# Fitting a nanobody to a haloarchaeal HPr protein

How can one binding surface satisfy both charged and oily groups? The target, an HPr family phosphocarrier protein from Haloferacales, presents acidic side chains, an arginine and exposed hydrophobic residues within one site. Polar groups that lose their water on binding need new partners, while nonpolar groups need a close fit. All structures and binding effects described here come from computation, with none measured.

Target sequence: MERVVTVVPEDGLHARPAAKFVETAGEYEARVTVEPVDESRPAVAADSMLAVTGLGIKGGNSVKLVADGDDAEAVLDALEAVLTETVDESQ

Starting nanobody: QVQLVESGGGSVQAGGSLRLSCAASGNTFGILYMGWFRQGPGKEREGVASINIPKGIAYYTDSVKGRFTISQDNAKNTIYLQMNSLKPEDTAMYFCAGEQKSYDSDGDVLFSIYWGRGTQVTVSS

Structure prediction before any mutation:
Amino acid sequence: MERVVTVVPEDGLHARPAAKFVETAGEYEARVTVEPVDESRPAVAADSMLAVTGLGIKGGNSVKLVADGDDAEAVLDALEAVLTETVDESQ
Amino acid sequence: QVQLVESGGGSVQAGGSLRLSCAASGNTFGILYMGWFRQGPGKEREGVASINIPKGIAYYTDSVKGRFTISQDNAKNTIYLQMNSLKPEDTAMYFCAGEQKSYDSDGDVLFSIYWGRGTQVTVSS
């Protein structure tokens, strides 16, 4: 099951937005990967902080999420919500 | 707080095999990923293989698929990298990495990244 999401947080997949994304992915049983839509980098495990931050995804970039497992739709819904929320740097 | 120690590096002829080990010690609660990175002469460090410790799911970079196998022994807090059909291009310093989840006093999630000192692998033609 696949979903394309445009990343809203200005920091992209770095710092607190990345930590929230990775924690959320890890709460589900599905195997989840994330990759830039332009395929400039290979897909990586969505529940690895090192792998996700290594992609260099910025706000306004689009990513493809791929989930395989019984809870695939649920994890994609949760991850899309994380990627489309505005996050303040004051935290 | 977590120490990672690699072993098993060395020199081997092309076509040979080596098995790397990485043992984690210290406060290992919450380790989610362990894996292998490598840095060859004049190259950037690149990911080789990783494993999600609780789920047992392994990931590999394309250039090692079918030749390298990552595995774990959770009783020993150790991962292994079985490297078969080695090529001169596999020559590099191999680093173990670990990723640990914890929570701060406010309940916010934190991720800590740990690196070993590396073990040299040299493959001669």

Residues are numbered sequentially along each chain, without an antibody numbering scheme.

In the starting model, nanobody Y33, N52 and K55 converge on the target's loop residue D47, while I57 and Y59 lie against the strand residue R31. CDR3 reaches the helical residues A19, V22, E23 and M49, and nanobody F37, I113 and W115 surround target L50. Each design is compared with its parent, the best sequence up to that point.

## Y33→W + P54→R

With Y33→W in CDR1 and P54→R in CDR2, predicted affinity is much higher. Y33 lay against target A45, D47 and S48 and hydrogen-bonded to D47; the larger W33 rests on S48 and L50 instead. P54 had no stable contact, whereas R54 forms a salt bridge with target E29 and hydrogen bonds to the backbone of G26 and Y28. Nanobody K55 also gains contacts with A25 and G26.

An indole suits a leucine neighbor, and arginine suits an acidic loop, but their contributions cannot be separated here. This design becomes the parent.

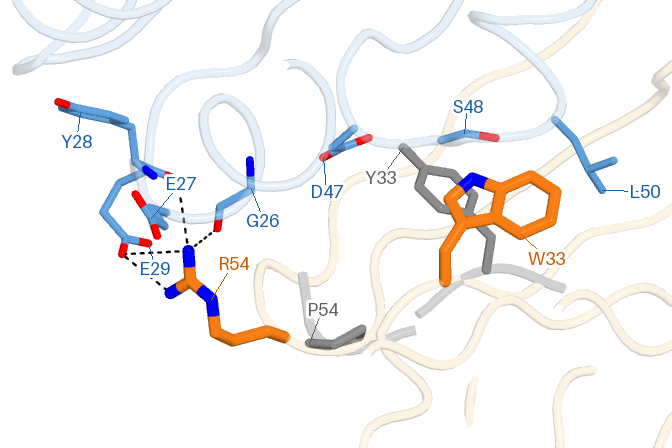
Y33→W + P54→R near target G26, Y28, E29, D47, S48 and L50, with old side chains gray, new ones orange and target residues blue. In every panel, a dashed line is a polar contact in that particular model; the text counts only contacts that most of the models share.

## N52→K

N52→K in CDR2 makes the modelled interaction much weaker. The lysine trades asparagine's hydrogen bond and packing with target D47 for a salt bridge. However, nanobody W33 shifts from L50 toward A45 and D47, and R54 loses its backbone hydrogen bonds. With K55 already paired to D47, another long cation probably crowds the site. The parent keeps N52.

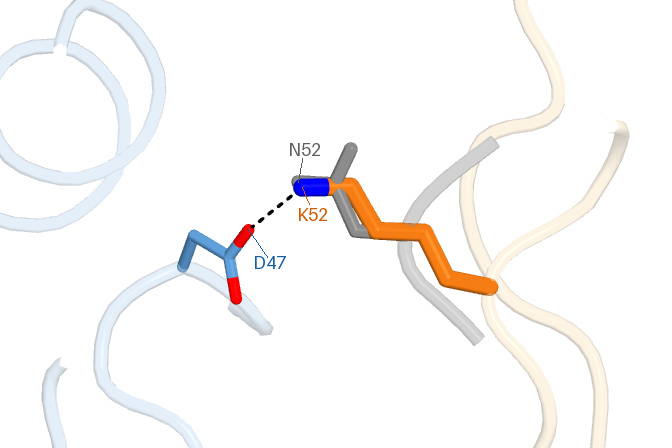
N52→K beside target D47.

## N52→S + D108→I

The design carrying N52→S + D108→I ranks about level with the parent. Serine preserves the hydrogen bond to target D47, consistent with position 52 suiting a short polar group. In CDR3, I108 only grazes target R16, where aspartate formed a salt bridge, so that ion pair appears dispensable. Neither replacement is kept.

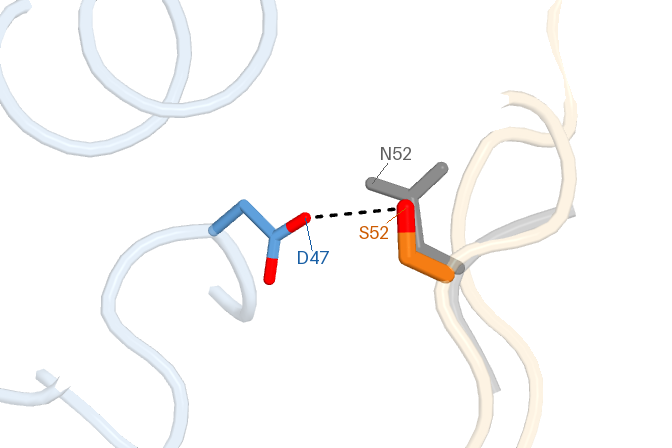
N52→S beside target D47.

## R54→K + V109→F

Predicted affinity is lower with R54→K + V109→F. Although K54 retains the positive charge, it holds none of arginine's contacts with target G26, Y28 and E29. In CDR3, F109 adds target K20 to valine's contacts with A19 and E23, but nanobody Y103 loses its hydrogen bond to E23. Arginine's broad guanidinium may bridge the loop in a way lysine cannot, though the bulky phenylalanine could also be responsible. The parent stands.

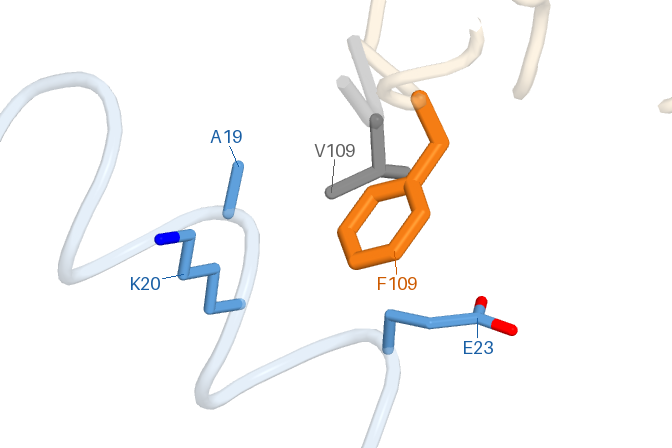
V109→F with target A19, K20 and E23.

## D104→Y

D104→Y in CDR3 leaves predicted affinity essentially unchanged. Tyrosine lies against target R16 in place of a salt bridge, and nanobody D106 takes up the pairing with that arginine. Nanobody K101 gains a salt bridge to E23, while W33 loses contact with L50. These exchanges seem to balance, and D104 stays.

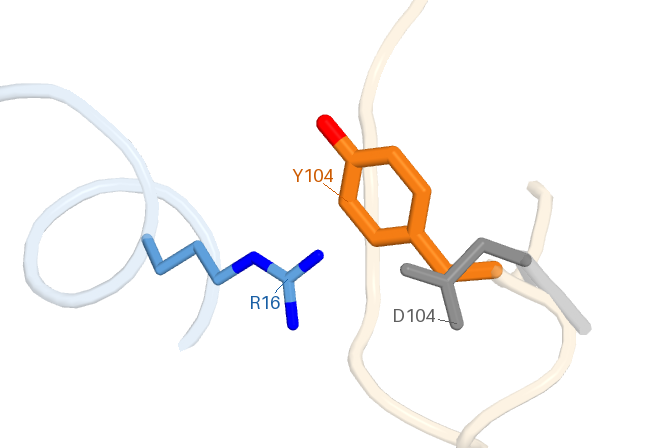
D104→Y beside target R16.

## K55→M

After K55→M in CDR2, the design ranks far lower. The parent's lysine forms a salt bridge with target D47, hydrogen-bonds to the backbone of A25, Y28 and A30, and lies against G26 and E29. Methionine has a similar reach but no charge or donor group. The variant cannot be placed reliably on the target, which suggests that the ammonium group anchors the complex. K55 is retained.

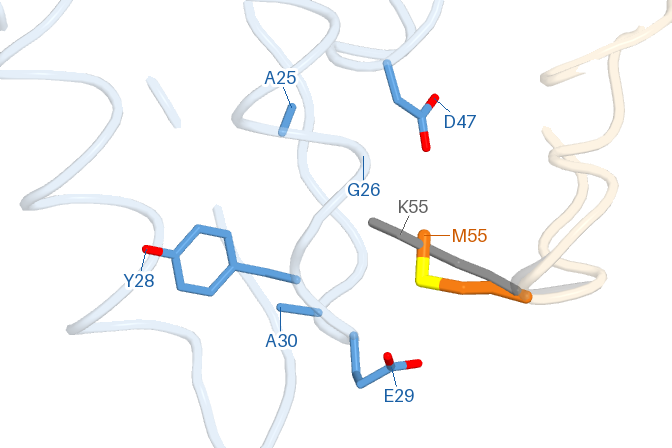
K55→M laid onto the parent's pose, with target A25, G26, Y28, E29, A30 and D47.

## S102→V + V109→A

Combining S102→V + V109→A in CDR3 has little effect on the modelled interaction. Neither serine nor valine at 102 engages the target consistently. A109 still touches target E23 but no longer reaches A19, and the salt bridge from nanobody K101 to E23 reappears. Position 109 seems to tolerate a smaller side chain, but the parent is unchanged.

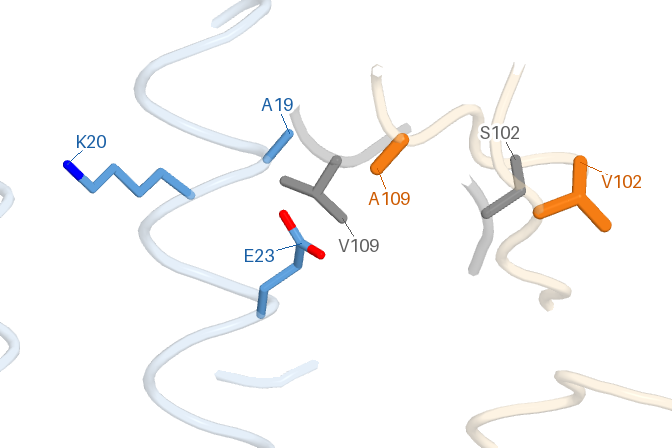
S102→V + V109→A, with target A19, K20 and E23.

## I57→R + D108→G

I57→R in CDR2 together with D108→G in CDR3 gives much lower predicted affinity. R57 keeps isoleucine's contact with target R31 and adds a hydrogen bond to the backbone of E29. Meanwhile, nanobody R54 loses its bond to Y28, K55 loses its packing on E29, and G108 lets go of R16.

Placing arginine near target R31 and the nanobody's own cations may cause repulsion, and glycine may loosen CDR3. Either could explain the loss, and both are discarded.

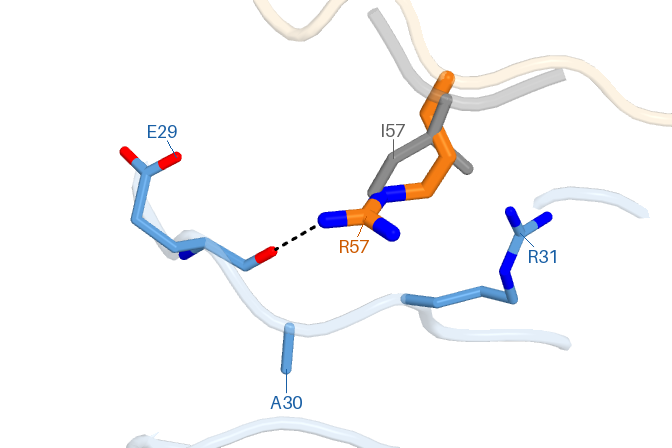
I57→R with target E29, A30 and R31.

## I57→F

With I57→F alone, the modelled interaction gets stronger. Phenylalanine covers target A30 as well as R31, plausibly because a flat, uncharged ring fits along the strand and the arginine side chain. Nearby, nanobody W33 takes over the hydrogen bond to S48 from E99, and N52 loses its packing against D47 while remaining hydrogen-bonded. F57 joins W33 and R54 in the new parent.

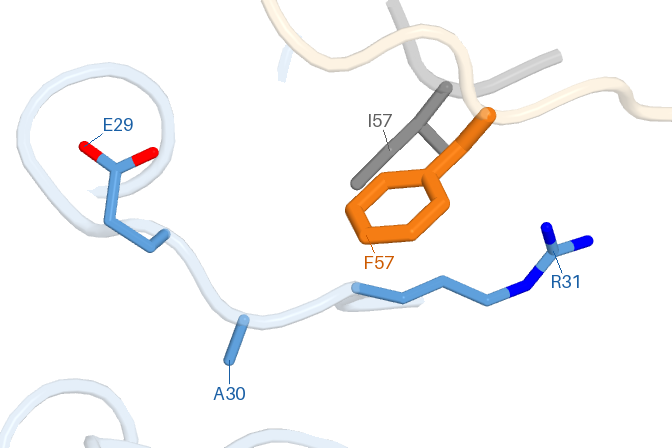
I57→F with target E29, A30 and R31.

## Y59→L + Y103→L

The pair Y59→L + Y103→L ranks far below the parent. In CDR2, L59 still touches target T33 and A45 but loses R31, and neighboring F57 slips off A30. In CDR3, L103 has no lasting contact where tyrosine hydrogen-bonded to E23. Leucine supplies neither a broad ring nor a hydroxyl, and either absence may matter. Both tyrosines stay.

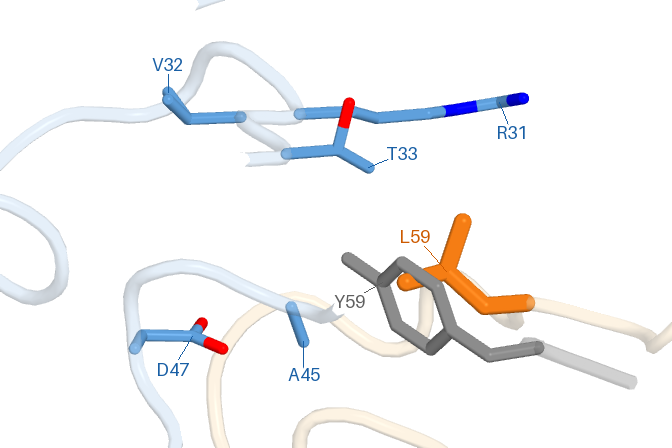
Y59→L with target R31, V32, T33, A45 and D47.

## A58→P

A58→P in CDR2 produces no clear change in predicted affinity. Both residues hydrogen-bond to target R31 through their own backbone. Proline retains the carbonyl oxygen, which probably explains why the contact survives. The parent keeps alanine.

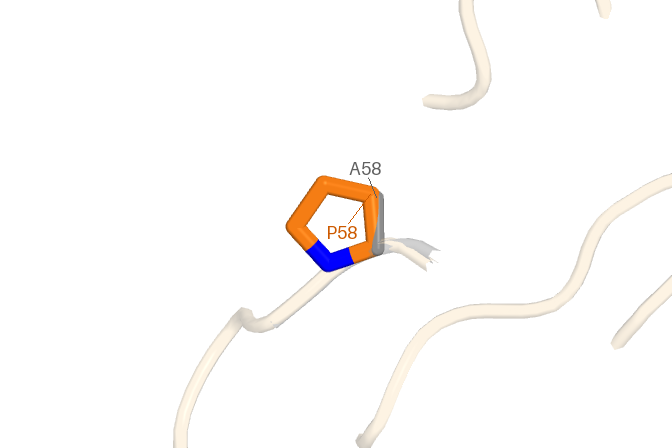
A58→P in the nanobody.

## K55→A + F57→E

With K55→A + F57→E, the modelled interaction is much weaker. No dependable binding geometry emerges, so new contacts cannot be assigned. Alanine removes the ammonium group that served target D47 and the nearby backbone, while glutamate removes the ring covering A30 and R31. The result agrees with K55→M, but does not reveal the effect of E57 alone. Neither is carried forward.

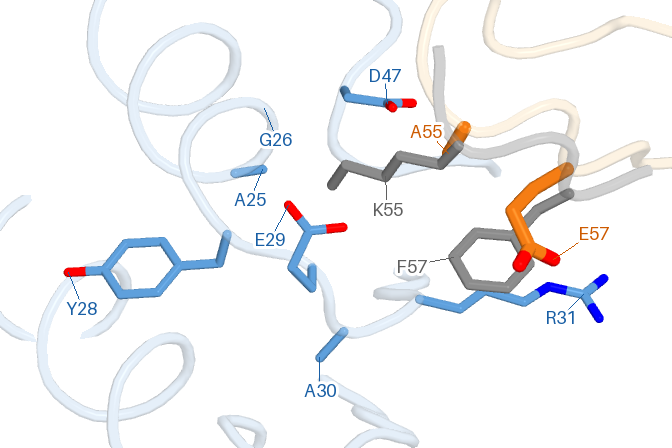
K55→A + F57→E, with target A25, G26, Y28, E29, A30, R31 and D47.

## S112→T

The S112→T design ranks alongside the parent. This CDR3 position makes no persistent target contact with either residue, so the extra methyl group apparently has nothing to engage. S112 remains.

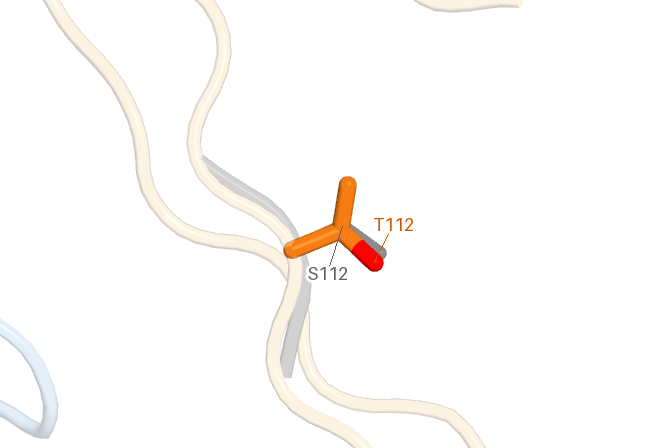
S112→T in the nanobody.

## L32→F

Predicted affinity is much lower after L32→F in CDR1. Both side chains merely brush target D47, yet nanobody K55 loses its salt bridge to that residue, even as E99 regains contact with S48. The larger ring may disturb the arrangement around D47 indirectly. It is not adopted.

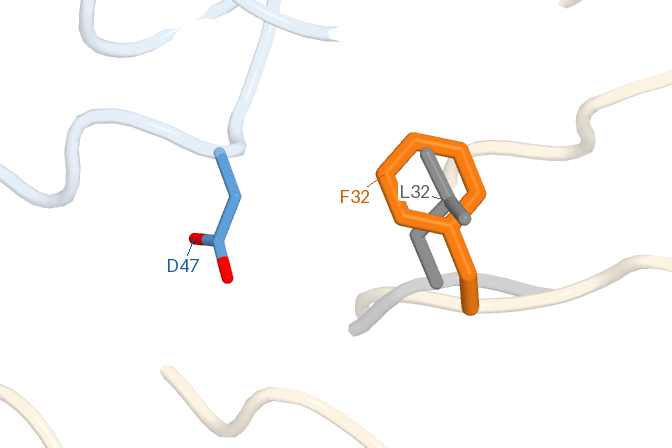
L32→F beside target D47.

## L32→Y

L32→Y also weakens the modelled interaction, though less severely. Tyrosine makes glancing contacts with target V22 and M49 as well as D47. Again K55 loses its salt bridge while E99 returns to S48, and the hydrogen bonds from W33 to S48 and R54 to Y28 disappear. Aromatic bulk seems unwelcome here, although the contacts do not explain why tyrosine costs less than phenylalanine. The parent keeps L32.

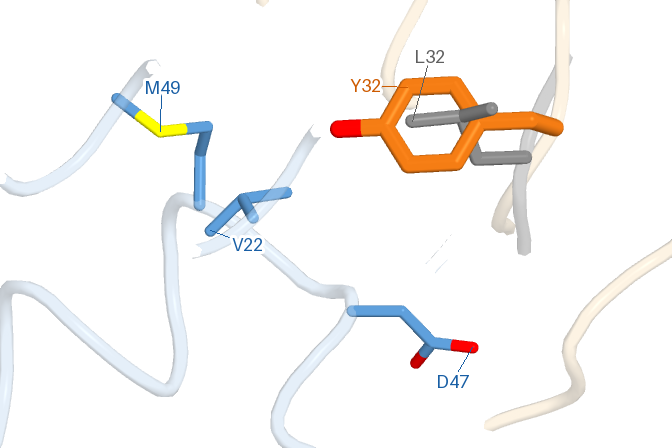
L32→Y with target V22, D47 and M49.

## F111→W

For F111→W in CDR3, predicted affinity stays about the same. Tryptophan preserves the packing against target A19, V22 and M49, touches E23, and hydrogen-bonds to the backbone of A19. The hydrogen bond to S48 passes from nanobody W33 to E99. Either ring appears to cover this hydrophobic patch adequately, so F111 stays.

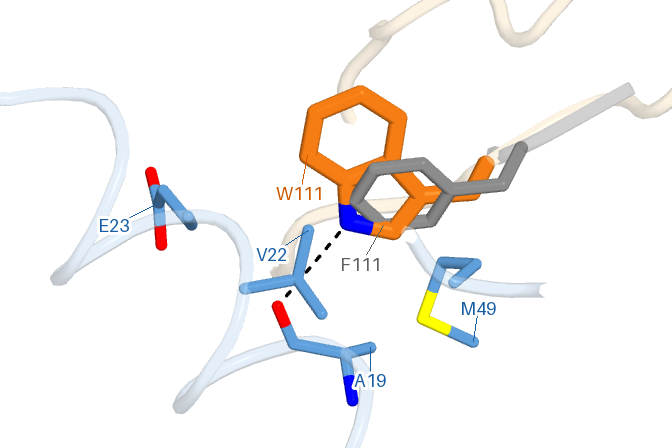
F111→W with target A19, V22, E23 and M49.

## L32→T

L32→T gives higher predicted affinity. Threonine, like leucine, only skims target D47, and the other contacts are unchanged, so they offer no direct explanation. A smaller, polar residue may sit more comfortably beside this charged region or better support CDR1. T32 enters the parent.

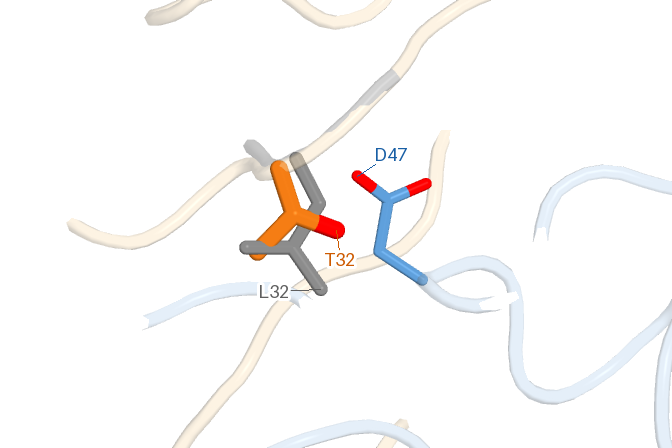
L32→T beside target D47.

## T32→P

T32→P makes the design rank far lower. Proline loses the slight contact with target D47, and nanobody F111 loses its packing against E23, although E99 gains contacts with S48 and L50. Small size alone is evidently insufficient: proline lacks a backbone NH and restricts the chain, which may distort CDR1. Threonine is retained.

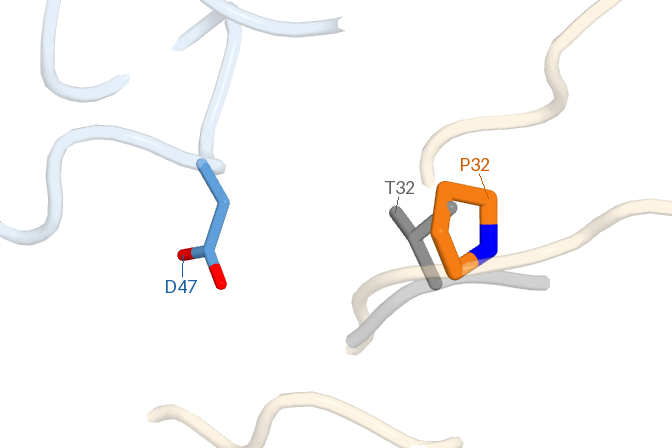
T32→P beside target D47.

## What this target wants from a binder

The best design overall carries L32→T + Y33→W + P54→R + I57→F. Its predicted affinity is much higher than that of the starting nanobody, and its interface is modelled with confidence.

Final nanobody: QVQLVESGGGSVQAGGSLRLSCAASGNTFGITWMGWFRQGPGKEREGVASINIRKGFAYYTDSVKGRFTISQDNAKNTIYLQMNSLKPEDTAMYFCAGEQKSYDSDGDVLFSIYWGRGTQVTVSS

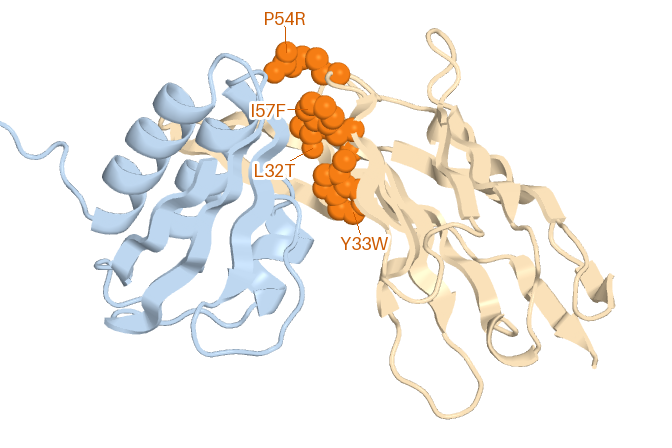
The final complex, with the target pale blue, the nanobody pale orange and side chains that differ from the start as orange spheres.

The predictions favor well-placed hydrogen-bond donors around the target's acidic loops. Nanobody K55 has the clearest role, linking target D47 to the backbone of A25, Y28 and A30. R54 complements it at G26, Y28 and E29, although it was never varied alone. Position 52 suits a short polar partner for D47, such as asparagine or serine.

Around this polar center, the models favor aromatic surfaces: nanobody F57 and Y59 against target R31, W33 against S48 and L50, and phenylalanine or tryptophan at 111 over A19, V22 and M49. Y103 supplies a hydroxyl to target E23. Nanobody F37, I113 and W115 enclose L50, and E99 binds the backbone of M49 and L50, but these positions were not varied. At 32, threonine is preferred despite its minimal contact.

The predictions argue against removing the lysine at 55, adding one at 52, placing an aromatic residue or proline at 32, or exchanging both Y59 and Y103 for leucine. Salt bridges to target R16 appear optional, and an added contact offers little when it displaces the polar network around D47 and E29.